# Side-chain swaps in a nanobody against a bacterial DUF1287 domain-containing protein

The target is a bacterial DUF1287 domain-containing protein, or possibly one domain of it: MCGTASLTRQLQAQPILNMQPGDVLIRGGFPGHAVIVMDMAENAAGEKIYLLAQSYMPAQDIHILNNPNNKTMSPWYVLNNQDDIQTPEYFFTKEQLKTW

The starting nanobody, numbered sequentially rather than by an antibody scheme: QVQLQESGGGLVQAGGSLRLSCAASGTISRIDWMGWYRQAPGKEREFVATINRLGFIAYADSVKGRFTISRDNAKNTVYLQMNSLKPEDTAVYYCAVRLRYGLRGVSTYDYWGQGTQVTVSS

Structure prediction before any mutation:
Amino acid sequence: MCGTASLTRQLQAQPILNMQPGDVLIRGGFPGHAVIVMDMAENAAGEKIYLLAQSYMPAQDIHILNNPNNKTMSPWYVLNNQDDIQTPEYFFTKEQLKTW
Amino acid sequence: QVQLQESGGGLVQAGGSLRLSCAASGTISRIDWMGWYRQAPGKEREFVATINRLGFIAYADSVKGRFTISRDNAKNTVYLQMNSLKPEDTAVYYCAVRLRYGLRGVSTYDYWGQGTQVTVSS
């Protein structure tokens, strides 16, 4: 397992509305945790949804994370800049999105 | 169980257009995502486009702006309008569906069609 503190120093801040597949949500500390944006989709109105997976190195144990706050859309998350992101085990703030 | 039938493939010159259709039948009430993958000879199957029951769409970068996916929920049919076709679009095109609350991650589909050949001549 790669430590999230080390990954945080290698990544760049990513505004939440610029999210793209491959971006990560990272909270540091020991044990730190990271989730990856696995996929995104968009409707005709320009609304975006995304999937999160547990980022585990090496990526042999990947689990798609249910969205506990939106049963209708689970496992998809609705992209917005108003809400923090609640996953089944961890809470992430919108400032915790990073890109490579 | 879900059965998928693709149609609309064929031979077309570069720059031409084709429209693929995929009709779903059987136990269709749980279908969430309907989409298209393609496989060229000697290559791995690759994602093309997908659309869910709520109208959310994703495209592969290689087809954005040229291909348009749409869906008729009343007919349980997904369409792929392919414009500005290039020889590299030559492949067998597979329809795929994912059920709501499917068994595996989002990159896996629960049912697949038998495929329809698209050949783009230069």
């Amino acid at each position: 397992m790669c430590g999230t503190a080390s990954l945080t120093r290698q990544l760049q801040a990513q505004p939440i509305l610029n999210m793209q597949p491959g971006d990560v949500l990272i909270r540091g500390g020991f044990p730190g945790h990271a989730v990856i944006v696995m996929d995104m989709a968009e409707n005709a109105a320009g609304e975006k949804i995304y999937l999160l997976a547990q980022s585990y190195m090496p990526a042999q144990d990947i689990h798609i994370l249910n969205n506990p706050n939106n049963k209708t859309m689970s496992p998809w998350y609705v992209l917005n800049n108003q809400d923090d992101i609640q996953t089944p085990e961890y809470f992430f703030t919108k400032e915790q999105l990073k890109t490579w | 169980q879900v059965q998928l039938q693709e149609s609309g493939g064929g031979l077309v010159q570069a720059g031409g257009s084709l429209r693929l259709s995929c009709a779903a039948s059987g136990t269709i009430s749980r279908i969430d995502w309907m989409g298209w993958y393609r496989q060229a000879p000697g290559k791995e199957r690759e994602f093309v486009a997908t659309i869910n029951r709520l109208g959310f769409i994703a495209y592969a970068d290689s087809v954005k702006g040229r291909f348009t996916i749409s869906r008729d929920n009343a007919k349980n049919t997904v369409y792929l309008q392919m414009n500005s076709l290039k020889p590299e679009d030559t492949a067998v095109y597979y329809c795929a569906v994912r059920l709501r609350y499917g068994l595996r991650g989002v990159s896996t589909y629960d049912y697949w069609g038998q495929g329809t050949q698209v050949t783009v001549s230069s």

All structures and binding outcomes here are computer predictions, based on a model's assessment of the interface rather than on measurement.

Round 1. Ala58Lys, in the binder's CDR2 loop, is strongly favored by the calculation. Alanine rests against target Ala41, whereas lysine reaches target Asp39 and forms a salt bridge with it. Pairing a long, positive side chain with this acidic strand residue probably accounts for the gain. The variant becomes the baseline, the design on which further swaps are made.

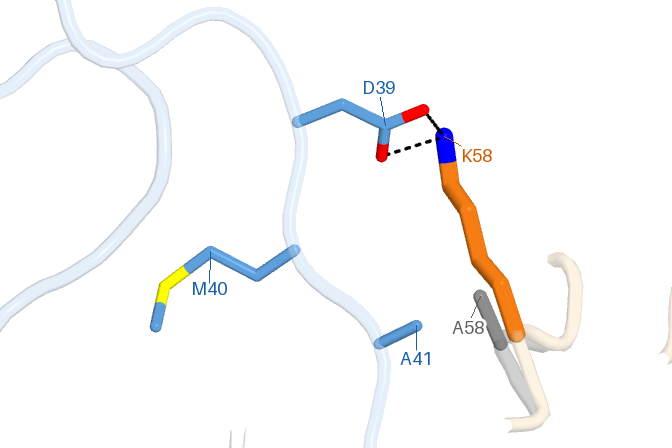
Ala58Lys beside target Asp39, Met40 and Ala41, with the old side chain gray, the new one orange and target residues blue. The close-ups each come from a single predicted structure, whose polar contacts are dashed; the text goes by what most predictions agree on, which may be fewer bonds.

Round 2. Trp33Pro/Val106Ile, spanning CDR1 and CDR3, is expected to be a much weaker binder and is dropped. In the baseline, Trp33 lies against target Ile49 and Trp76, while Val106 only grazes target Ile64. The variant cannot be placed reliably on the target. Proline removes a broad hydrophobic ring and constrains the backbone, a plausible cause, but this round alone cannot separate the swaps.

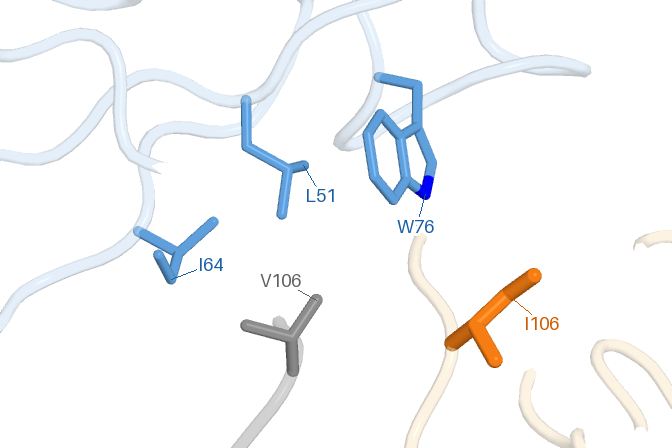
Val106Ile, with the variant overlaid on the baseline pose, near target Leu51, Ile64 and Trp76.

Round 3. Phe56Arg, in CDR2, is heavily disfavored. The baseline phenylalanine sits among target Ala41, Glu42, Asn43, Glu47, Ile49 and Met73, but with arginine the model finds no convincing bound arrangement. Although the glutamates might seem to invite a positive charge, the site appears to suit a flat, nonpolar ring. Phe56 stays.

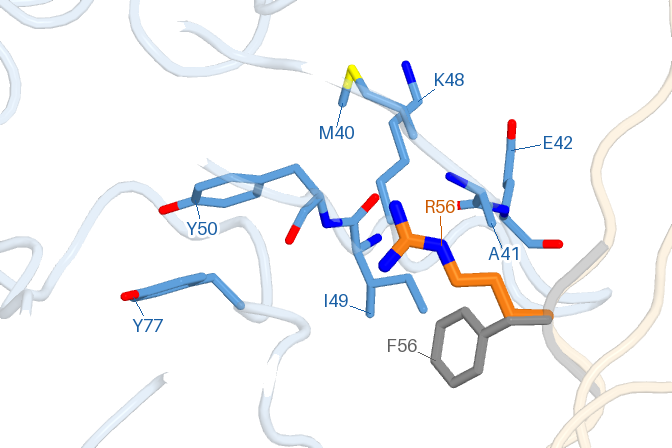
Phe56Arg overlaid on the baseline pose, with target Met40, Ala41, Glu42, Lys48, Ile49, Tyr50 and Tyr77.

Round 4. With Arg53Lys/Phe56Trp in CDR2, the nanobody is expected to be a weaker binder. Arg53 brushes target Thr72, whereas Lys53 has no lasting contact. Trp56 keeps the phenylalanine's partners and adds target Lys48, but binder Leu54 loses its contact with target Met73. The larger ring may displace the neighboring part of the loop, although either swap could be responsible. Neither is kept.

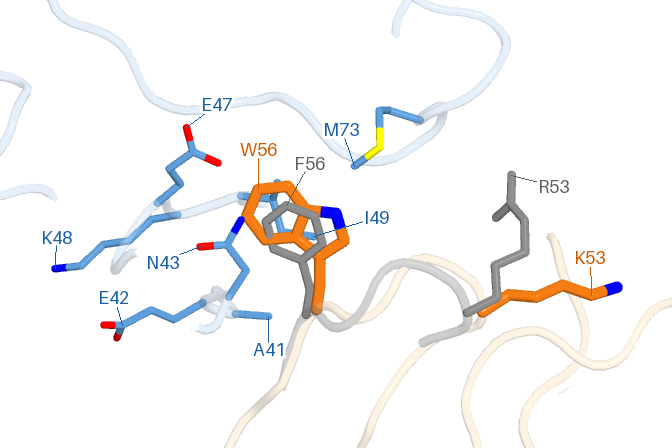
Arg53Lys/Phe56Trp with target Ala41, Glu42, Asn43, Glu47, Lys48, Ile49 and Met73.

Round 5. Phe56Val is strongly disfavored by the calculation and is discarded. The ring's broad set of contacts gives way to an uncertain placement of the whole nanobody. Valine is nonpolar but short and branched, so it probably cannot cover the surface between target Ala41, Ile49 and Met73.

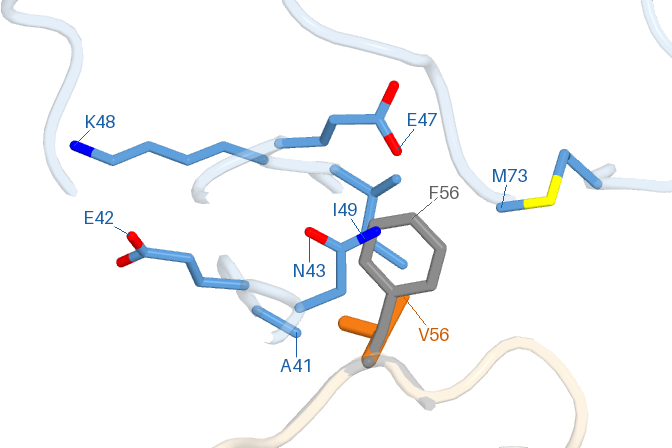
Phe56Val superimposed on the baseline pose, among target residues including Ala41, Ile49 and Met73.

Round 6. Val106Ile, now on its own, leaves predicted binding about the same and is not adopted. Valine's marginal contact with target Ile64 is replaced by packing against target Leu51, an exchange of one hydrophobic neighbor for another. This result points to Trp33Pro as the likely source of the loss in round 2.

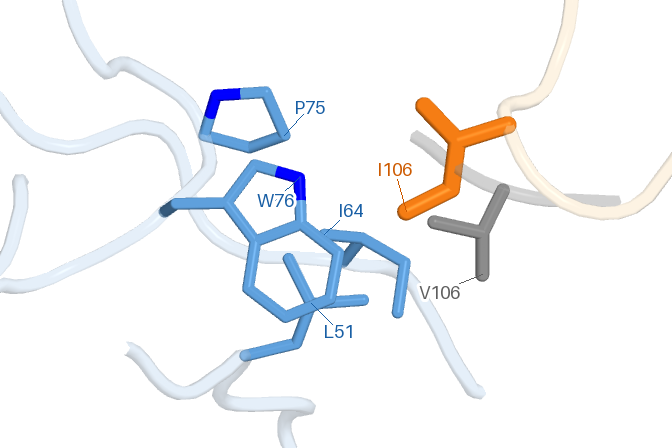
Val106Ile near target Leu51, Ile64, Pro75 and Trp76.

Round 7. Ile57Pro, in CDR2, is expected to make a far weaker binder. The main chain of Ile57 hydrogen-bonds to that of target Glu42, and the proline variant yields no dependable complex. Proline lacks an amide hydrogen and restricts backbone angles, either of which could disrupt this pairing with a target strand. The baseline stands.

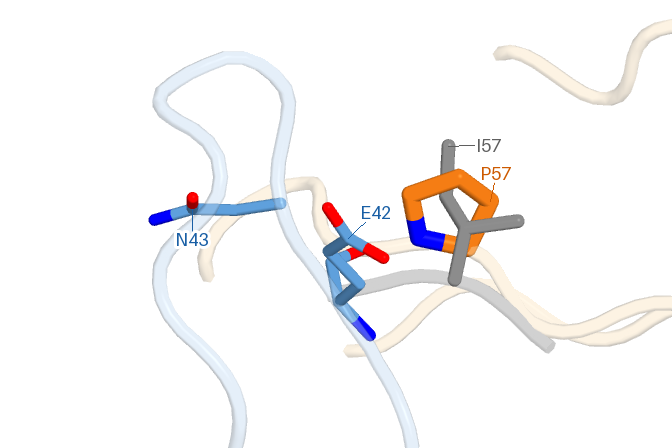
Ile57Pro overlaid on the baseline pose beside target Glu42 and Asn43.

Round 8. Ile57Ala makes little difference to the calculation. Alanine preserves the main-chain hydrogen bond to target Glu42 despite its much smaller side chain. The proline result therefore seems to reflect an altered backbone more than the loss of isoleucine's bulk. The baseline keeps Ile57.

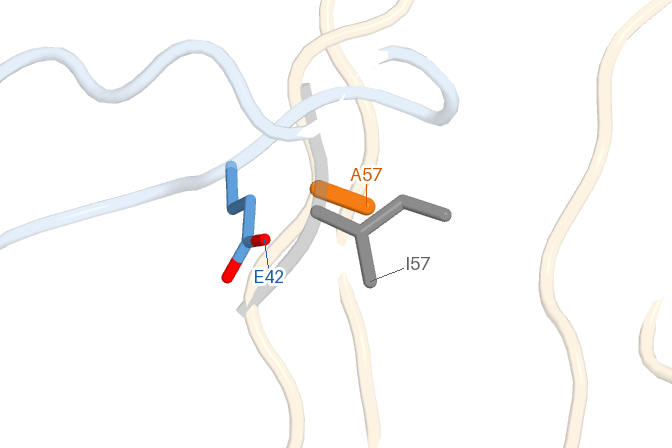
Ile57Ala beside target Glu42.

Round 9. Ser107Tyr, in CDR3, is expected to give a stronger binder and joins Lys58 in the baseline. Serine has no persistent partner, while tyrosine lies against target Asp39 and Leu51. A longer side chain may suit this spot beside the target's strands, although the round does not establish that these particular contacts produce the gain.

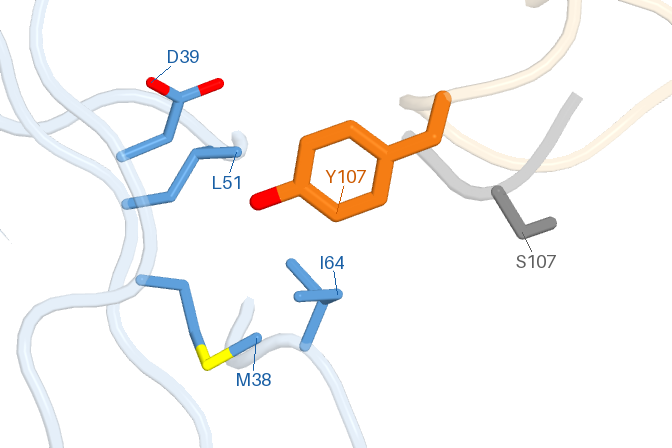
Ser107Tyr with target Met38, Asp39, Leu51 and Ile64.

Round 10. The CDR2 pair Leu54Phe/Ile57Met is favored by the calculation, and both swaps are carried forward. Where Leu54 meets only target Met73, Phe54 covers Thr72 of the same target loop as well. Met57 retains the backbone bond to target Glu42 and adds packing against target Asn43. The broader ring and the flexible methionine may each improve the fit, but their shares cannot be separated.

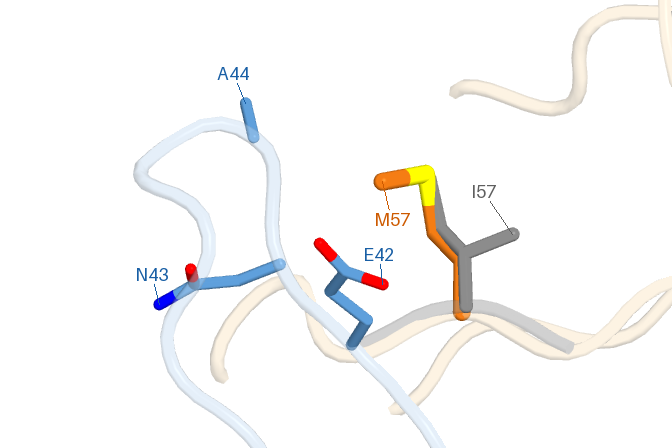
Ile57Met with target Glu42, Asn43 and Ala44.

Round 11. Val106Ile, repeated on the updated baseline, is neither favored nor disfavored. By now Val106 rests against target Leu51, Ile64 and Pro75, and isoleucine touches the same residues. Its extra carbon apparently adds little to a hydrophobic patch that valine already reaches, and Val106 remains.

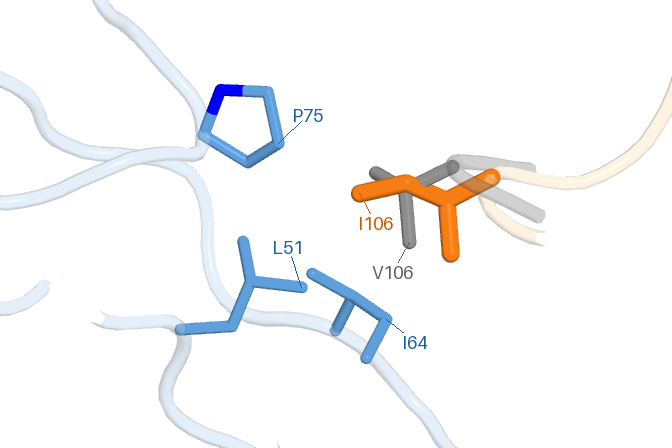
Val106Ile against target Leu51, Ile64 and Pro75.

Round 12. For Phe56Tyr/Lys58Leu, the expectation is a much weaker binder, and the pair is dropped. Baseline Phe56 occupies its usual site, which now includes target Lys48, and Lys58 pairs with target Asp39. The variant has no trustworthy modelled position. Leucine cannot form the salt bridge, and tyrosine brings a hydroxyl into a closely surrounded site, so either or both could explain the loss.

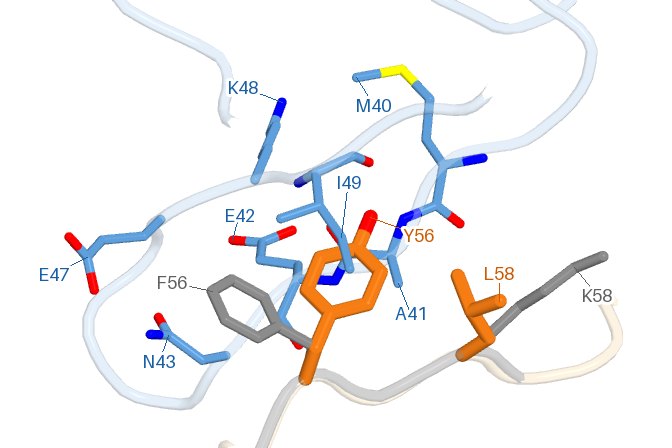
Phe56Tyr/Lys58Leu overlaid on the baseline pose, with target residues including Met40, Ala41, Glu42 and Ile49.

Round 13. Ile28Thr, in CDR1, is expected to bind about as well as the baseline and is not retained. Neither side chain engages the target consistently, which fits the indifference to added polarity. Elsewhere, binder Val106 loses touch with target Pro75 at no evident cost.

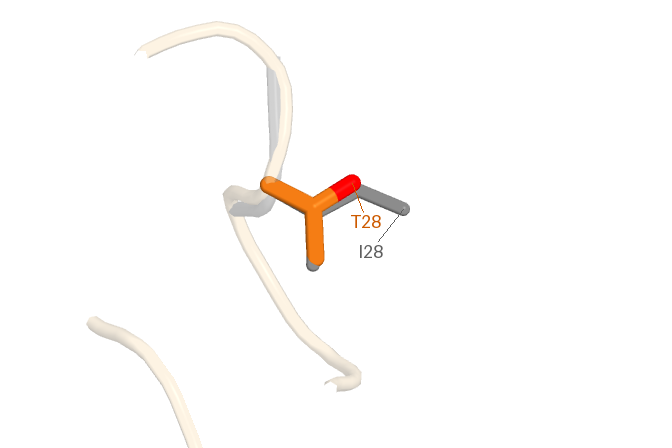
Ile28Thr, with no target residue near enough to draw.

Round 14. Phe56Ile is sharply disfavored, leaving the baseline as it is. Phenylalanine spans the target's strand residues and its loop residue Met73, whereas the isoleucine variant cannot be positioned with confidence. Isoleucine is larger than valine but likewise branches next to the backbone, and presumably cannot imitate a flat ring.

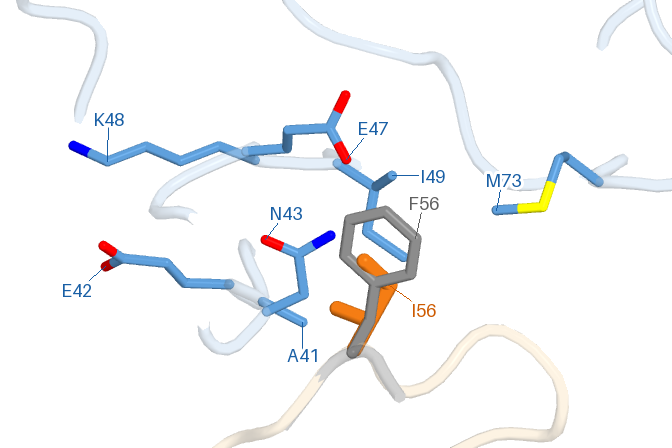
Phe56Ile superimposed on the baseline pose, with target residues including Ala41, Lys48, Ile49 and Met73.

Round 15. Leu103Gln, in CDR3, leaves the prediction essentially unchanged. Leucine has no stable contact, while glutamine both touches target Asn66 and hydrogen-bonds to it. The new bond may only repay the cost of taking the two amides away from water. The swap is not carried forward.

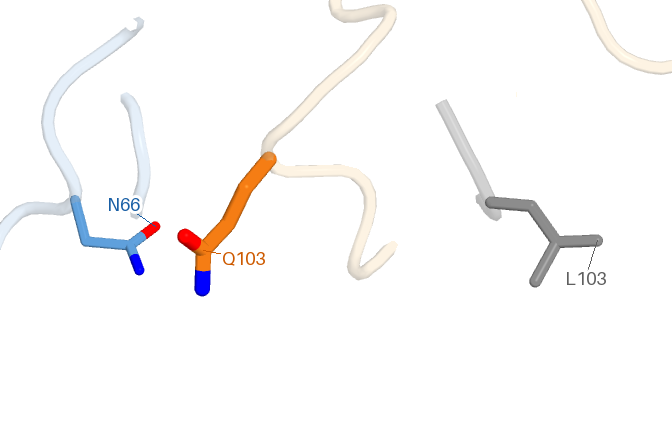
Leu103Gln beside target Asn66, with the baseline binder overlaid on the variant's pose.

Round 16. With Gly105Ser, also in CDR3, expected binding is level with the baseline. Neither residue settles against the target. The loop appears to tolerate a small side chain and reduced backbone freedom here without benefiting, and Gly105 stays.

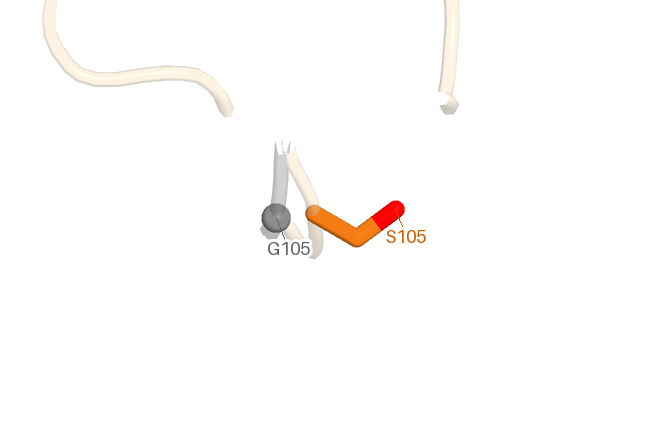
Gly105Ser, with no target residue within drawing range.

Round 17. Tyr107Phe is about neutral in the calculation and is not adopted. In the current baseline, Tyr107 hydrogen-bonds to target Asp39 as well as lying against it and target Leu51. Phenylalanine instead meets target Met38 and Ile64, and binder Val106 loses contact with target Pro75. Either the hydrogen bond contributes little or the new hydrophobic contacts offset its loss.

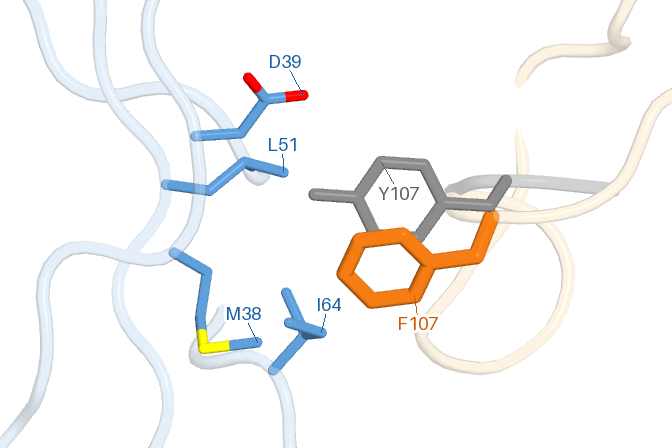
Tyr107Phe with target Met38, Asp39, Leu51 and Ile64.

Round 18. Phe56Leu is expected to be a far weaker binder, so phenylalanine is kept. No reliable complex emerges to replace the ring's contacts around target Ala41, Ile49 and Met73. Leucine is hydrophobic and branches farther from the backbone than valine or isoleucine, which suggests that what all three lack is the ring's size and flatness.

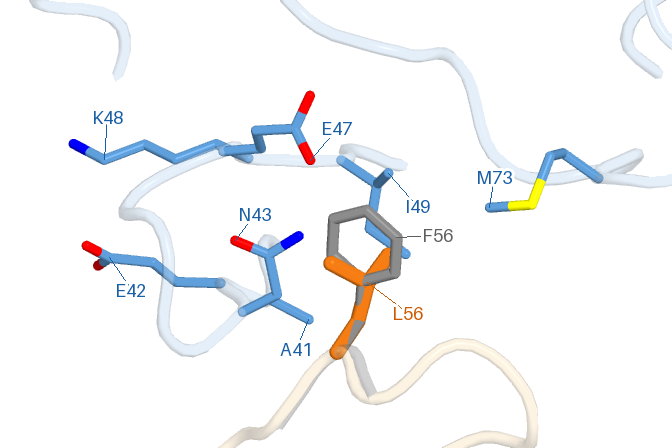
Phe56Leu overlaid on the baseline pose, with target residues including Ala41, Glu47, Ile49 and Met73.

Round 19. Tyr107Lys brings no appreciable change in predicted binding, and the baseline keeps tyrosine. Lysine gives up the hydrogen bond to target Asp39 and the packing against target Asp39 and Leu51, without finding a regular partner of its own. The contacts do not explain why it matches tyrosine when serine fell short in the earlier baseline.

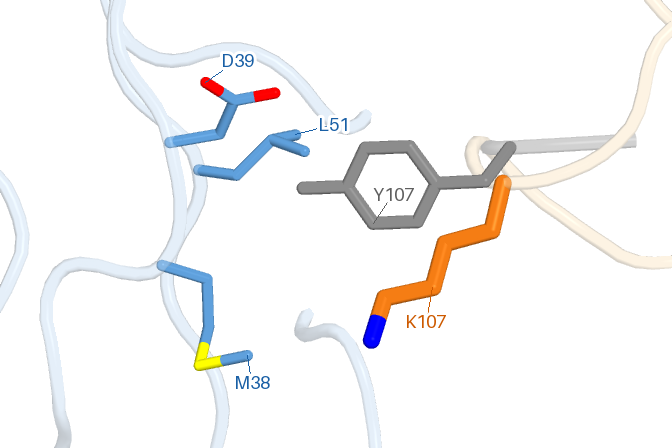
Tyr107Lys with target Met38, Asp39 and Leu51.

The best design overall is the baseline set in round 10, which carries Leu54Phe/Ile57Met/Ala58Lys/Ser107Tyr. It is expected to be a much stronger binder than the starting nanobody, and its interface is modelled with confidence.

Its sequence is: QVQLQESGGGLVQAGGSLRLSCAASGTISRIDWMGWYRQAPGKEREFVATINRFGFMKYADSVKGRFTISRDNAKNTVYLQMNSLKPEDTAVYYCAVRLRYGLRGVYTYDYWGQGTQVTVSS

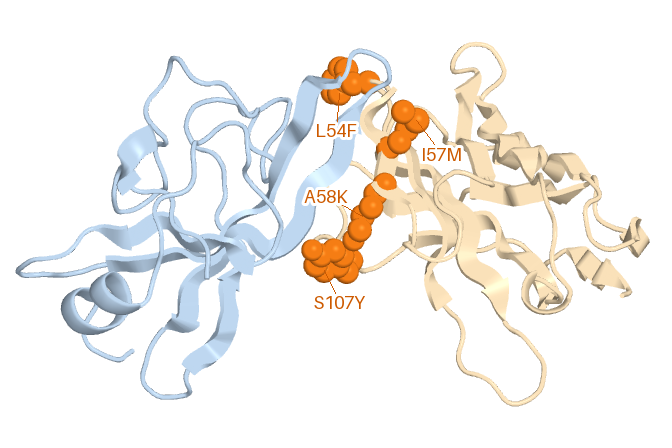
The whole final complex, with the target pale blue, the binder pale orange and the side chains that differ from the start as orange spheres.

Against this target, the predictions favor an interface centered on the binder's CDR2. They call for phenylalanine at position 56, between the target's strands and its Met73, and lysine at 58 to pair with target Asp39. Position 57 needs a backbone able to hydrogen-bond with target Glu42, which isoleucine, alanine and methionine all supply. Binder Phe54 and Met57 are favored as a pair, extending the packing to target Thr72 and Asn43. In the final model, binder Arg53 also hydrogen-bonds to the backbone of target Thr72.

Outside CDR2, the calculation supports keeping binder Trp33 against target Ile49 and Trp76, though the evidence comes only from a proline in a paired swap. CDR3 is more permissive. Valine and isoleucine serve about equally at position 106, beside target Leu51, Ile64 and Pro75. At 107, tyrosine is favored over serine, but phenylalanine and lysine do about as well as tyrosine, so neither the ring nor the hydroxyl appears essential.

The predictions argue against proline at binder position 57 and probably at 33, and against arginine or branched aliphatic side chains at 56. Tryptophan or tyrosine at 56 and leucine at 58 appear only in disfavored pairs, so their individual costs remain uncertain. The swaps tried at 28, 103 and 105 bring no predicted gain, even where one adds a hydrogen bond.